A leucine at the end of a helix offered a binder two things at once: a greasy side chain to pack against and a backbone available for hydrogen bonds. It belonged to the target, a protein-tyrosine-phosphatase from oysters (Ostreidae).

The target sequence was: MTWLTRRQCENYQRMDVDEILPGVFISGCSPAADKEILQRLQITHIVNMASLFGNKFPENFSYLKIEIEDSEDEEIKKHFYGVFKFVENTLTLGGRVLIHCNAGVSRAGTMVTAYVMKSKGMNLKDALKFVRSRRKNNPVTPNDGFLRELKKFERQLISVKVIK

The starting binder, a nanobody of 121 residues, was: QVQLQESGGGLVQPGGSLRLSCAASGFTFSNSWMSWVRQAPGEGREWVSTINGGSGRTYYADSVEGRFTIARDNVKNTLYLLMDSLKSDDTAVYYCARGDYDPNYGYTVYWGQGTQVTVSS

The two are predicted to dock like this:
């Protein structure tokens, strides 16, 4: 943590990036627009969930763009397994992945929570608590539609015995 | 089609050195992220080292840092792993690997067939 630096995109707070699991980071748009912060965190892969926010450094990072709005009508769960595969294969190759949206609280927060549920075998309540413990200054807050999607995902994980 | 072929494995005494090579074809090598991953008998795969295609920045697992060096030759489309100060714990099959999008399977790891490294203790 000794070399982390702040950069801001638009007027967001400094250090709006958190590591939730080893090699898995969440942020708002400001760190995603700051090549020096991304390189100091040794990010190699980026999941960009901010539909109007471009992939800023395609020569430096490998991107997965998810075209999704922060809207209760969005079917975010259909993107879970594609993102999980991107994350898991990145980690297998020694990479480090950033998952971001604009504020890092709803779209990216839902995705990271879902990943914690699957990868750690946590129910939704415990996964949200876990993610929030690692991202305190801008706590993950899925919109109500995303929360319903996470509850559907929880039932799926229980049915295949990932969660008790 | 992506093709990765490792070579240079063998039997070596502890403290010895080896150089692994991975010949690559079927993609633009000079801009690619390339990795070495190893698998010991009865264990899962363990990441060893990665090199960034554009910048040439290198990354190492803690278990090999200071002993192994990853390098690439963009003219020959070849990835290397120089292994020094080998220990019995380094015994494994070593794979050359690349993550990329596949139109049928999404983000996928492409693997070579592997080359055996055995460090006799």
């Amino acid at each position: 943590m000794t070399w982390l630096t702040r950069r801001q995109c638009e007027n967001y707070q400094r250090m709006d990036v958190d590591e939730i699991l080893p090699g898995v980071f969440i942020s708002g748009c400001s760190p995603a627009a700051d090549k020096e912060i991304l390189q100091r965190l040794q990010i190699t892969h980026i999941v960009n969930m901010a539909s109007l926010f471009g992939n800023k450094f395609p020569e430096n990072f490998s991107y997965l763009k998810i075209e999704i709005e922060d809207s209760e009508d969005e079917e975010i769960k259909k993107h879970f397994y594609g993102v999980f595969k991107f994350v898991e294969n990145t980690l297998t190759l020694g990479g480090r992945v950033l998952i971001h949206c604009n504020a890092g609280v709803s779209r990216a927060g839902t995705m990271v929570t879902a990943y914690v549920m699957k990868s750690k075998g946590m129910n939704l309540k415990d996964a949200l608590k876990f993610v929030r413990s690692r991202r305190k200054n801008n706590p993950v807050t899925p919109n109500d539609g995303f929360l319903r999607e996470l509850k559907k995902f929880e039932r799926q994980l229980i049915s295949v015995k990932v969660i008790k | 089609q992506v093709q990765l072929q490792e070579s240079g494995g063998g039997l070596v005494q502890p403290g010895g050195s080896l150089r692994l090579s991975c010949a690559a074809s079927g993609f633009t090598f000079s801009n690619s992220w390339m990795s070495w991953v190893r698998q010991a008998p009865g264990e899962g795969r363990e990441w060893v080292s990665t090199i960034n295609g554009g910048s040439g920045r290198t990354y190492y697992a803690d278990s090999v840092e200071g002993r192994f060096t990853i390098a690439r030759d963009n003219v020959k489309n070849t990835l290397y792993l120089l292994m020094d100060s080998l220990k019995s714990d380094d015994t494994a099959v070593y794979y050359c690997a690349r993550g990329d999008y596949d139109p049928n399977y999404g983000y996928t790891v492409y693997w070579g067939q592997g080359t055996q490294v055995t460090v006799s203790s």

All structures and binding effects described here were computed and would need experiments to confirm them. Residues are numbered sequentially along each chain, without an antibody numbering scheme.

In the starting model, that leucine, target Leu93, made backbone hydrogen bonds with the binder's Trp47 and Thr50. From the third binding loop, CDR3, Tyr107 lay against target His45, Phe86 and Asn89, and Val109 against Asn89 and Leu93. The other binding loops, CDR1 and CDR2, reached target Thr44 and Gln39, respectively.

When the first design took on p.Trp33Leu and p.Asn52Gln, its predicted engagement with the target was enhanced. In CDR1, leucine rested against target Thr44 as tryptophan had. In CDR2, asparagine had only grazed target Asn60, whereas glutamine, one methylene longer, hydrogen-bonded to its backbone. The extra reach plausibly helped, although this design could not divide the credit. Both changes were carried into the current lead.

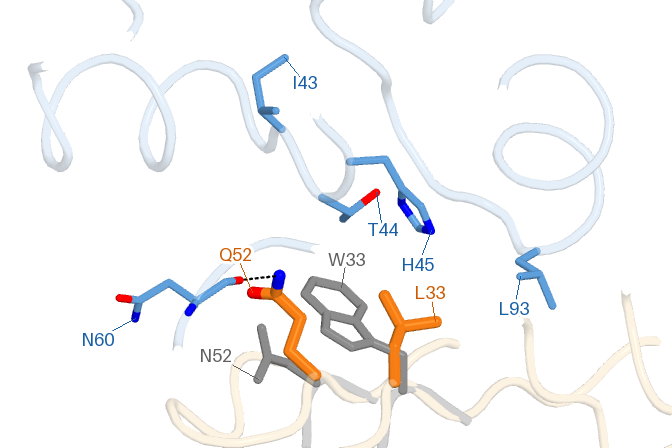
The changes p.Trp33Leu and p.Asn52Gln, with old side chains in gray, new ones in orange, and target Ile43, Thr44, His45, Asn60 and Leu93 in blue. In every panel, a dashed line is a polar contact in that particular model; only those that persist from model to model count as bonds in the text.

The complex between the target and the design carrying p.Ser35Trp and p.Thr108Ser was predicted to be far less tight than with the current lead. Ser35 in CDR1 had nestled against target Leu93 and hydrogen-bonded to its backbone, while Thr108 in CDR3 had only brushed Lys85 and Asn89. The new design could not be placed reliably. Crowding by tryptophan was a reasonable suspicion, but either change could have contributed, and neither was kept.

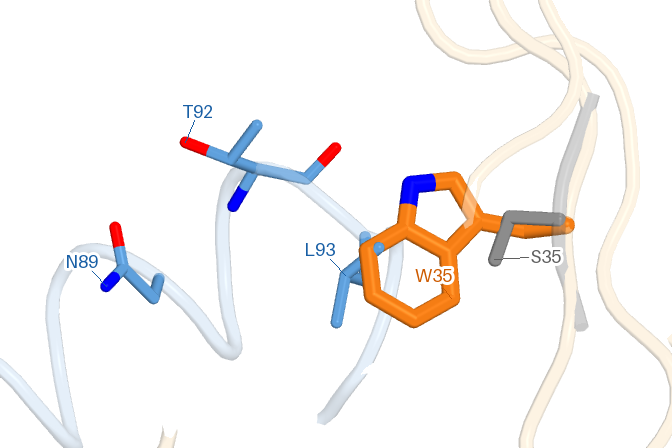
The change p.Ser35Trp, laid onto the earlier pose beside target Asn89, Thr92 and Leu93.

Here is what p.Val109Ile did to the binder: it raised the computed affinity. Isoleucine kept this CDR3 position's contacts with target Asn89 and Leu93 and added Thr92. It is branched and nonpolar like valine, and its additional carbon probably covered more of the helix surface. This design became the current lead.

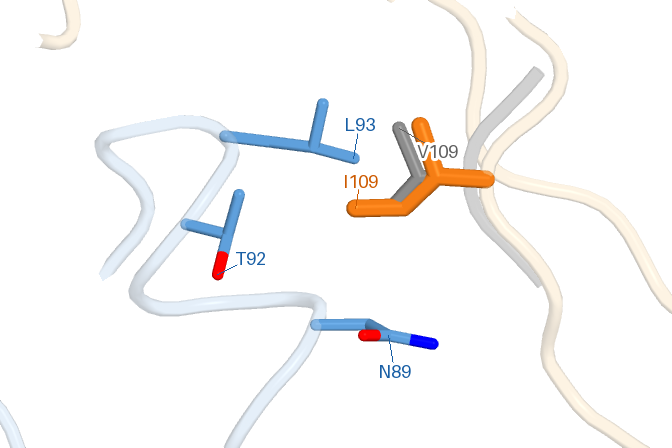
The change p.Val109Ile with target Asn89, Thr92 and Leu93.

Combining p.Arg57Thr and p.Tyr107Asn yielded a binder expected to grip far less firmly than the current lead. Arg57 in CDR2 had leaned on target Gln39. Tyr107 had hydrogen-bonded to target His45 and spread its ring across His45, Phe86 and Asn89. No dependable binding arrangement remained. Asparagine seemed too small to replace that ring, though the arginine's loss might also have mattered. Both changes were dropped.

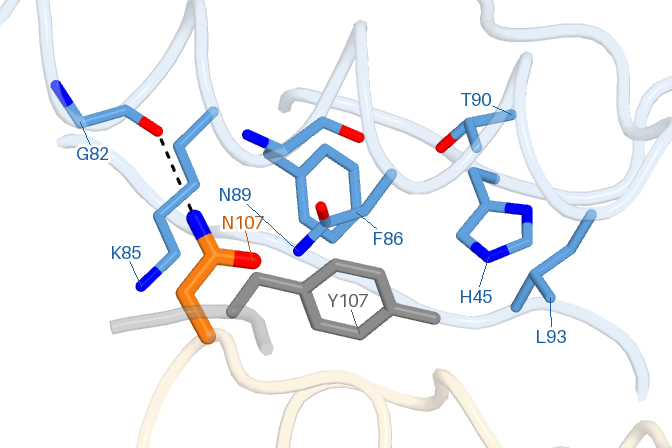
The change p.Tyr107Asn amid target residues including His45, Phe86 and Asn89.

The predicted effect of p.Arg98Ser was stronger binding. Both side chains at this CDR3 position made only glancing contact with target Leu93. Elsewhere, binder Leu33 gained packing against Leu93, while binder Tyr101 lost its contacts with target Leu64 and Phe86 and its hydrogen bond to the Tyr63 backbone. The smaller residue may have let the loops settle differently, but the contacts alone did not explain the gain. The change joined the current lead.

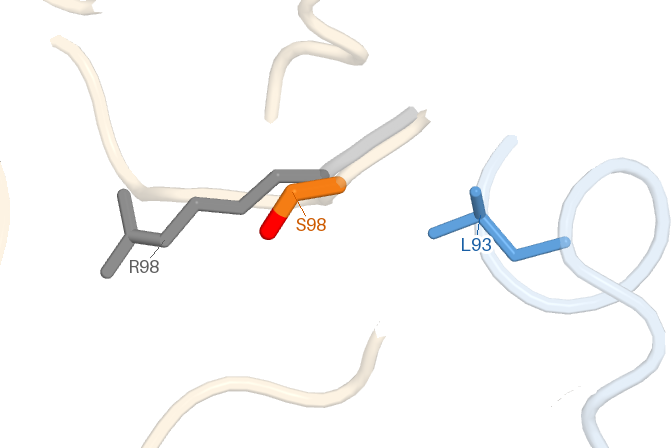
The change p.Arg98Ser near target Leu93.

Given p.Ala97Met, the binder was predicted to bind far less readily. Alanine, at the base of CDR3, had sat just within reach of target Leu93, and with methionine no convincing complex emerged. There may have been too little room for a long side chain, and Ala97 stayed.

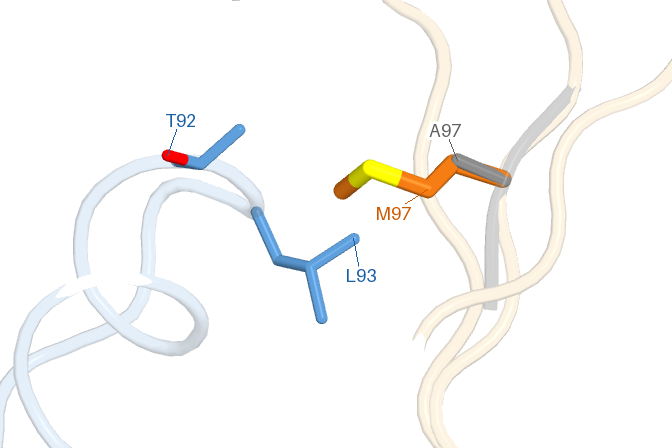
The change p.Ala97Met, laid onto the earlier pose beside target Thr92 and Leu93.

When the binder took on p.Ala97Pro, its modelled engagement was severely impaired. Proline packed against target Leu93 more fully than alanine had, but binder Gln52 lost its hydrogen bond to the Asn60 backbone, and binder Tyr59 lost its packing against Thr44. Proline restricts the backbone and lacks an amide hydrogen, so it may have altered how the whole binding face sat. The change was discarded despite its new contact.

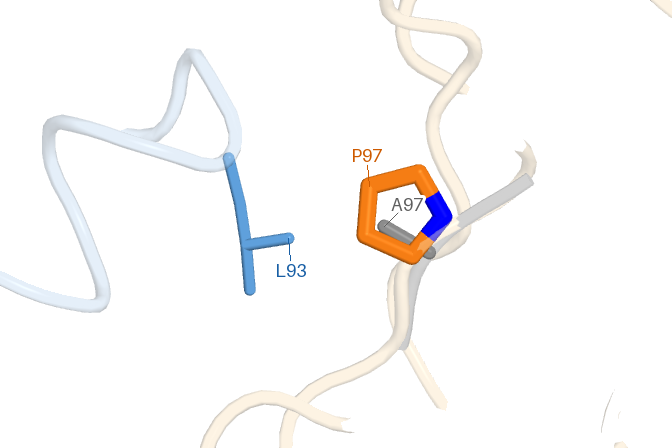
The change p.Ala97Pro next to target Leu93.

With p.Ser98Tyr and p.Gly99Met together, the computed complex held far less tightly than that of the current lead. Tyr98 still only skimmed target Leu93, while Met99, replacing a glycine with little contact, reached Phe86 and Asn89. Binder Leu33 lost Leu93, and binder Tyr107 gained target Leu64 but gave up both its hydrogen bond and its packing with His45. The added bulk in CDR3 seemingly displaced more useful interactions, and neither change was retained.

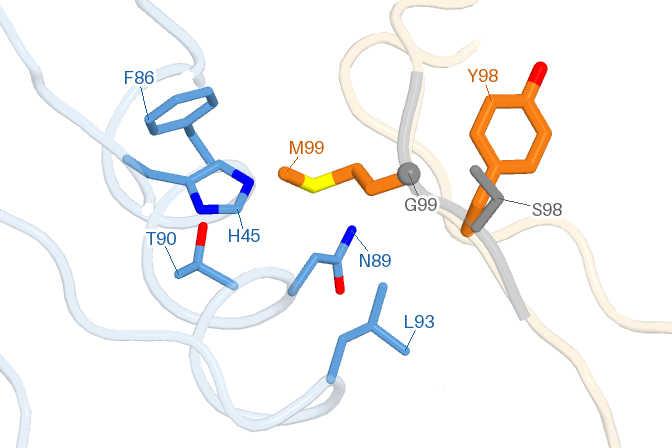
The changes p.Ser98Tyr and p.Gly99Met with target His45, Phe86, Asn89, Thr90 and Leu93.

As for p.Ala97Lys, it lowered the predicted affinity. In place of alanine's light touch on target Leu93, lysine hydrogen-bonded to Asn138, with the binder in a different pose. That bond therefore belonged to another arrangement and could not be counted as an addition to the old one. Alanine was kept, and its advantage over methionine, proline and lysine suggested a need for a small residue with an ordinary backbone.

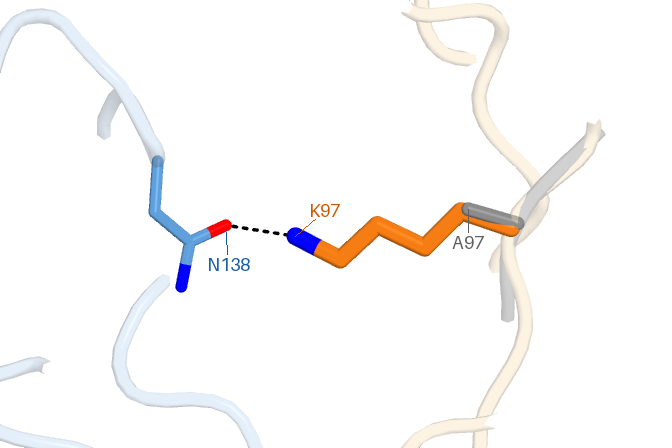
The change p.Ala97Lys near target Asn138, with the old binder laid onto the new pose.

Pairing p.Ser55Thr with p.Tyr107His yielded a binder predicted to grip much less firmly. Ser55 in CDR2 had scarcely met target Asn60, whereas Tyr107 had been closely engaged with His45, Phe86 and Asn89. The model gave no trustworthy placement afterwards. Histidine's shorter, more polar ring was the likelier cause, though the pairing left that unproven. The current lead stood.

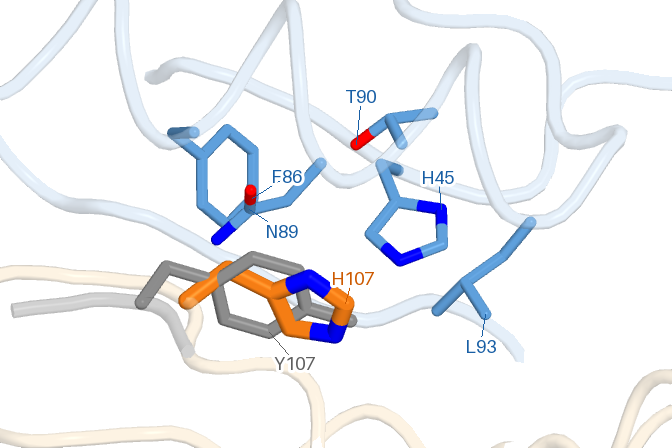
The change p.Tyr107His with target His45, Phe86, Asn89, Thr90 and Leu93.

The expected effect of p.Gln52Ser was weaker binding. Glutamine had lain against target Thr44 and hydrogen-bonded to the Asn60 backbone, but serine made no lasting contact. Together with asparagine's marginal contact earlier, this single change supported the idea that position 52 needed length to span the gap. Gln52 remained.

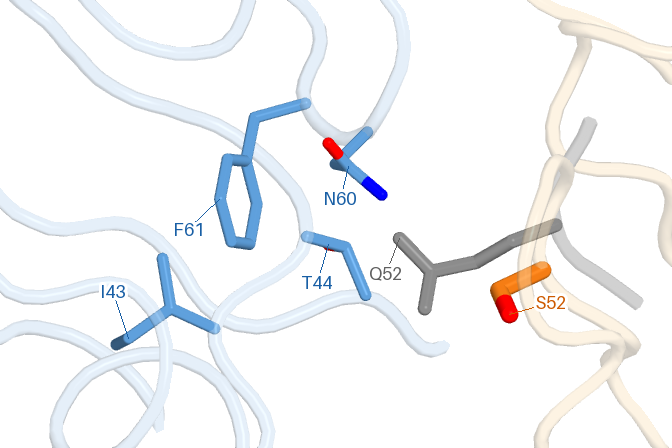
The change p.Gln52Ser with target Ile43, Thr44, Asn60 and Phe61.

Carrying p.Asp102Tyr, the binder was computed to bind far less readily. Asp102 had made no consistent contact with the target, yet the tyrosine design found no well-defined position. The contacts did not explain this, although aspartate may have helped to shape CDR3. The change was left behind.

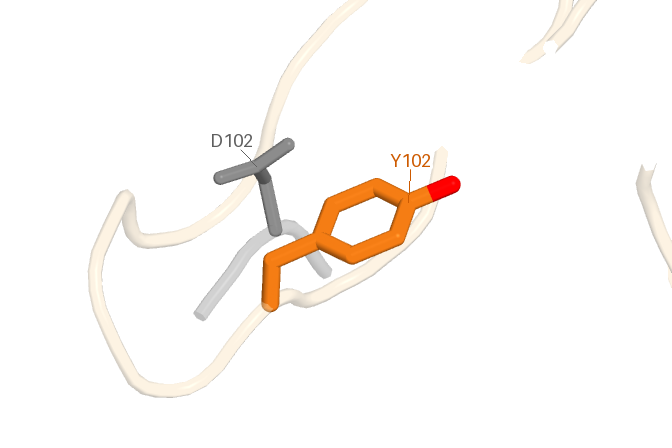
The change p.Asp102Tyr, with no target residue close enough to be drawn.

When the binder took on p.Gly53Asn, its predicted engagement was roughly preserved. Glycine in CDR2 had grazed target Glu59, and asparagine grazed both Glu59 and Asn60. This edge of the interface apparently had room for a side chain but offered it little to hold. The current lead kept glycine.

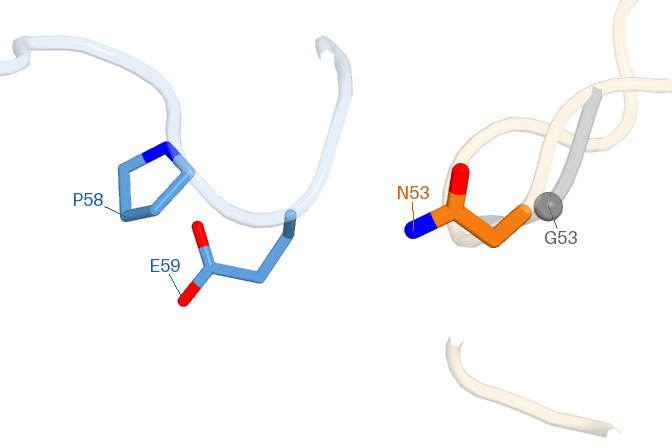
The change p.Gly53Asn near target Pro58 and Glu59.

The complex with the p.Ile109Gln design was predicted to be far less tight than with the current lead. Isoleucine had covered target Asn89, Thr92 and Leu93, and glutamine left the binder without a reliable pose. The order of isoleucine, then valine, then glutamine suggested that this patch favored branched hydrocarbon over a flexible amide, which is costly to strip of water. Ile109 was retained.

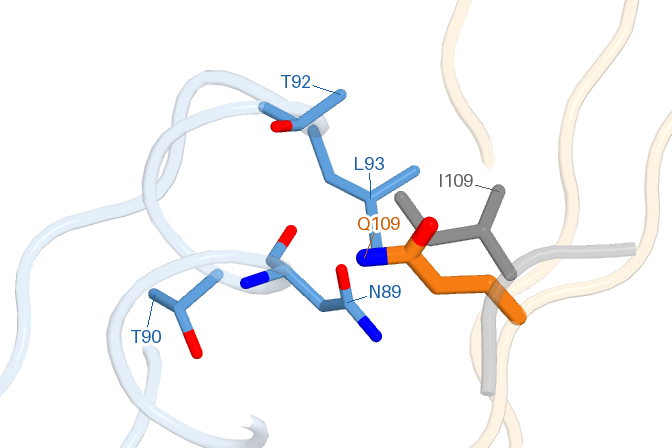
The change p.Ile109Gln, laid onto the earlier pose beside target Asn89, Thr90, Thr92 and Leu93.

Here is what p.Tyr105Arg did: it left the computed affinity about unchanged. Both residues hydrogen-bonded to target Lys85 through their own backbone, which probably explained why such different side chains were tolerated at this CDR3 position. With no clear gain, Tyr105 stayed.

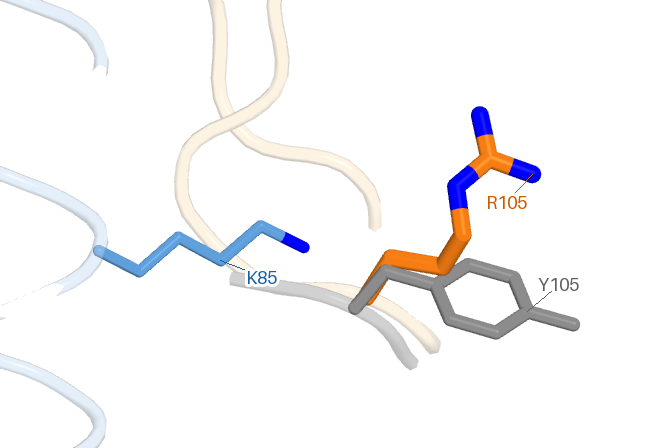
The change p.Tyr105Arg beside target Lys85.

On its own, p.Thr108Ser yielded a binder expected to grip less firmly than the current lead. Serine brushed target Lys85 and Asn89 just as threonine had, so the contacts gave no explanation. Perhaps threonine's branching steadied the loop. The loss was smaller than when p.Ser35Trp had accompanied it, hinting that tryptophan had added its own cost, albeit in an earlier lead. Threonine was kept.

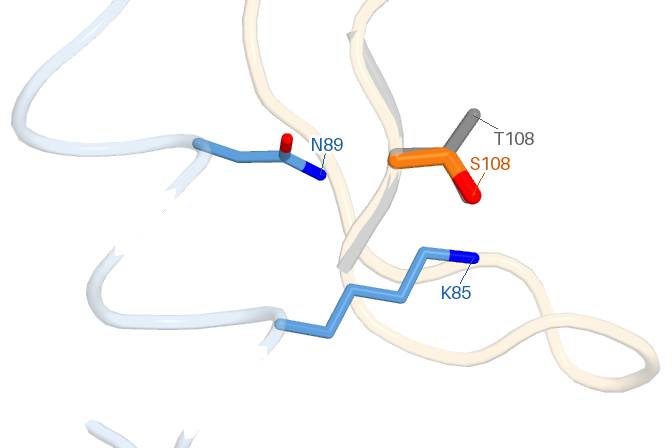
The change p.Thr108Ser with target Lys85 and Asn89.

The predicted effect of p.Tyr107Thr was much weaker binding. Tyrosine had packed across target His45, Phe86 and Asn89, hydrogen-bonding to His45 through its side chain and to Asn89 through its backbone. With threonine, no credible complex was found. This change isolated position 107 and suggested that a hydroxyl was insufficient without the ring's reach and surface. It was not adopted.

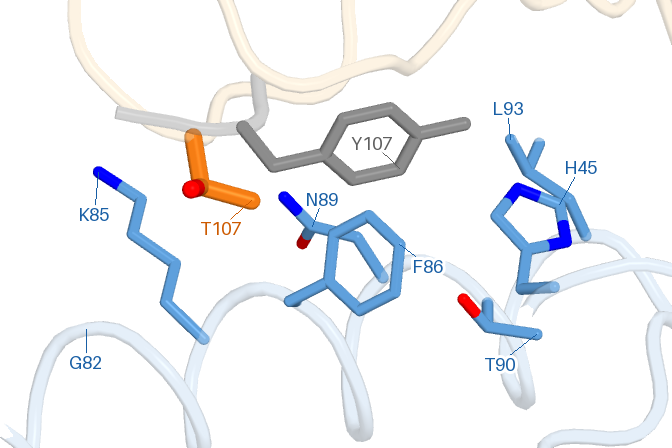
The change p.Tyr107Thr amid target residues including His45, Phe86 and Asn89.

The best design overall carried p.Trp33Leu, p.Asn52Gln, p.Arg98Ser and p.Val109Ile. It was predicted to bind far better than the starting nanobody, and its interface was modelled with confidence.

Its sequence was: QVQLQESGGGLVQPGGSLRLSCAASGFTFSNSLMSWVRQAPGEGREWVSTIQGGSGRTYYADSVEGRFTIARDNVKNTLYLLMDSLKSDDTAVYYCASGDYDPNYGYTIYWGQGTQVTVSS

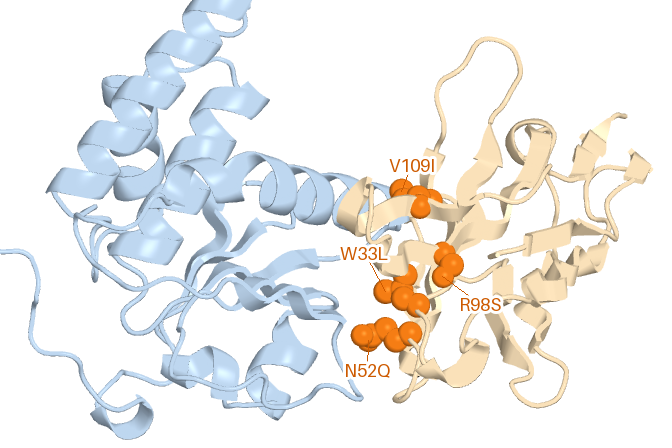
The whole final complex, with the target in pale blue, the binder in pale orange and the side chains that differ from the start as orange spheres.

The predictions favored a binder that surrounded target Leu93. Binder Ser35, Trp47 and Thr50 hydrogen-bonded to its backbone, while Leu33, Ser35, Trp47 and Ile109 packed against it and Trp111 covered the neighboring Thr92. Binder position 109 did best with a branched, nonpolar isoleucine, and position 107 with a tyrosine that supplied both a ring and a hydrogen bond to target His45. Position 52 favored a polar side chain long enough to reach the backbone of target Asn60, with binder Arg57 and Tyr59 extending the interface over Gln39, Gln42 and Thr44.

Behind these contacts, the predictions favored small residues at binder positions 97 to 99, and tolerated the changes tried at 53 and 105. They argued against long side chains or proline at 97, a polar amide at 109, shorter replacements for Tyr107 and, less certainly, bulk at 35, 98 and 99. They also favored keeping the binder's Asp102 and Thr108, which appeared to matter despite making little or no contact with the target.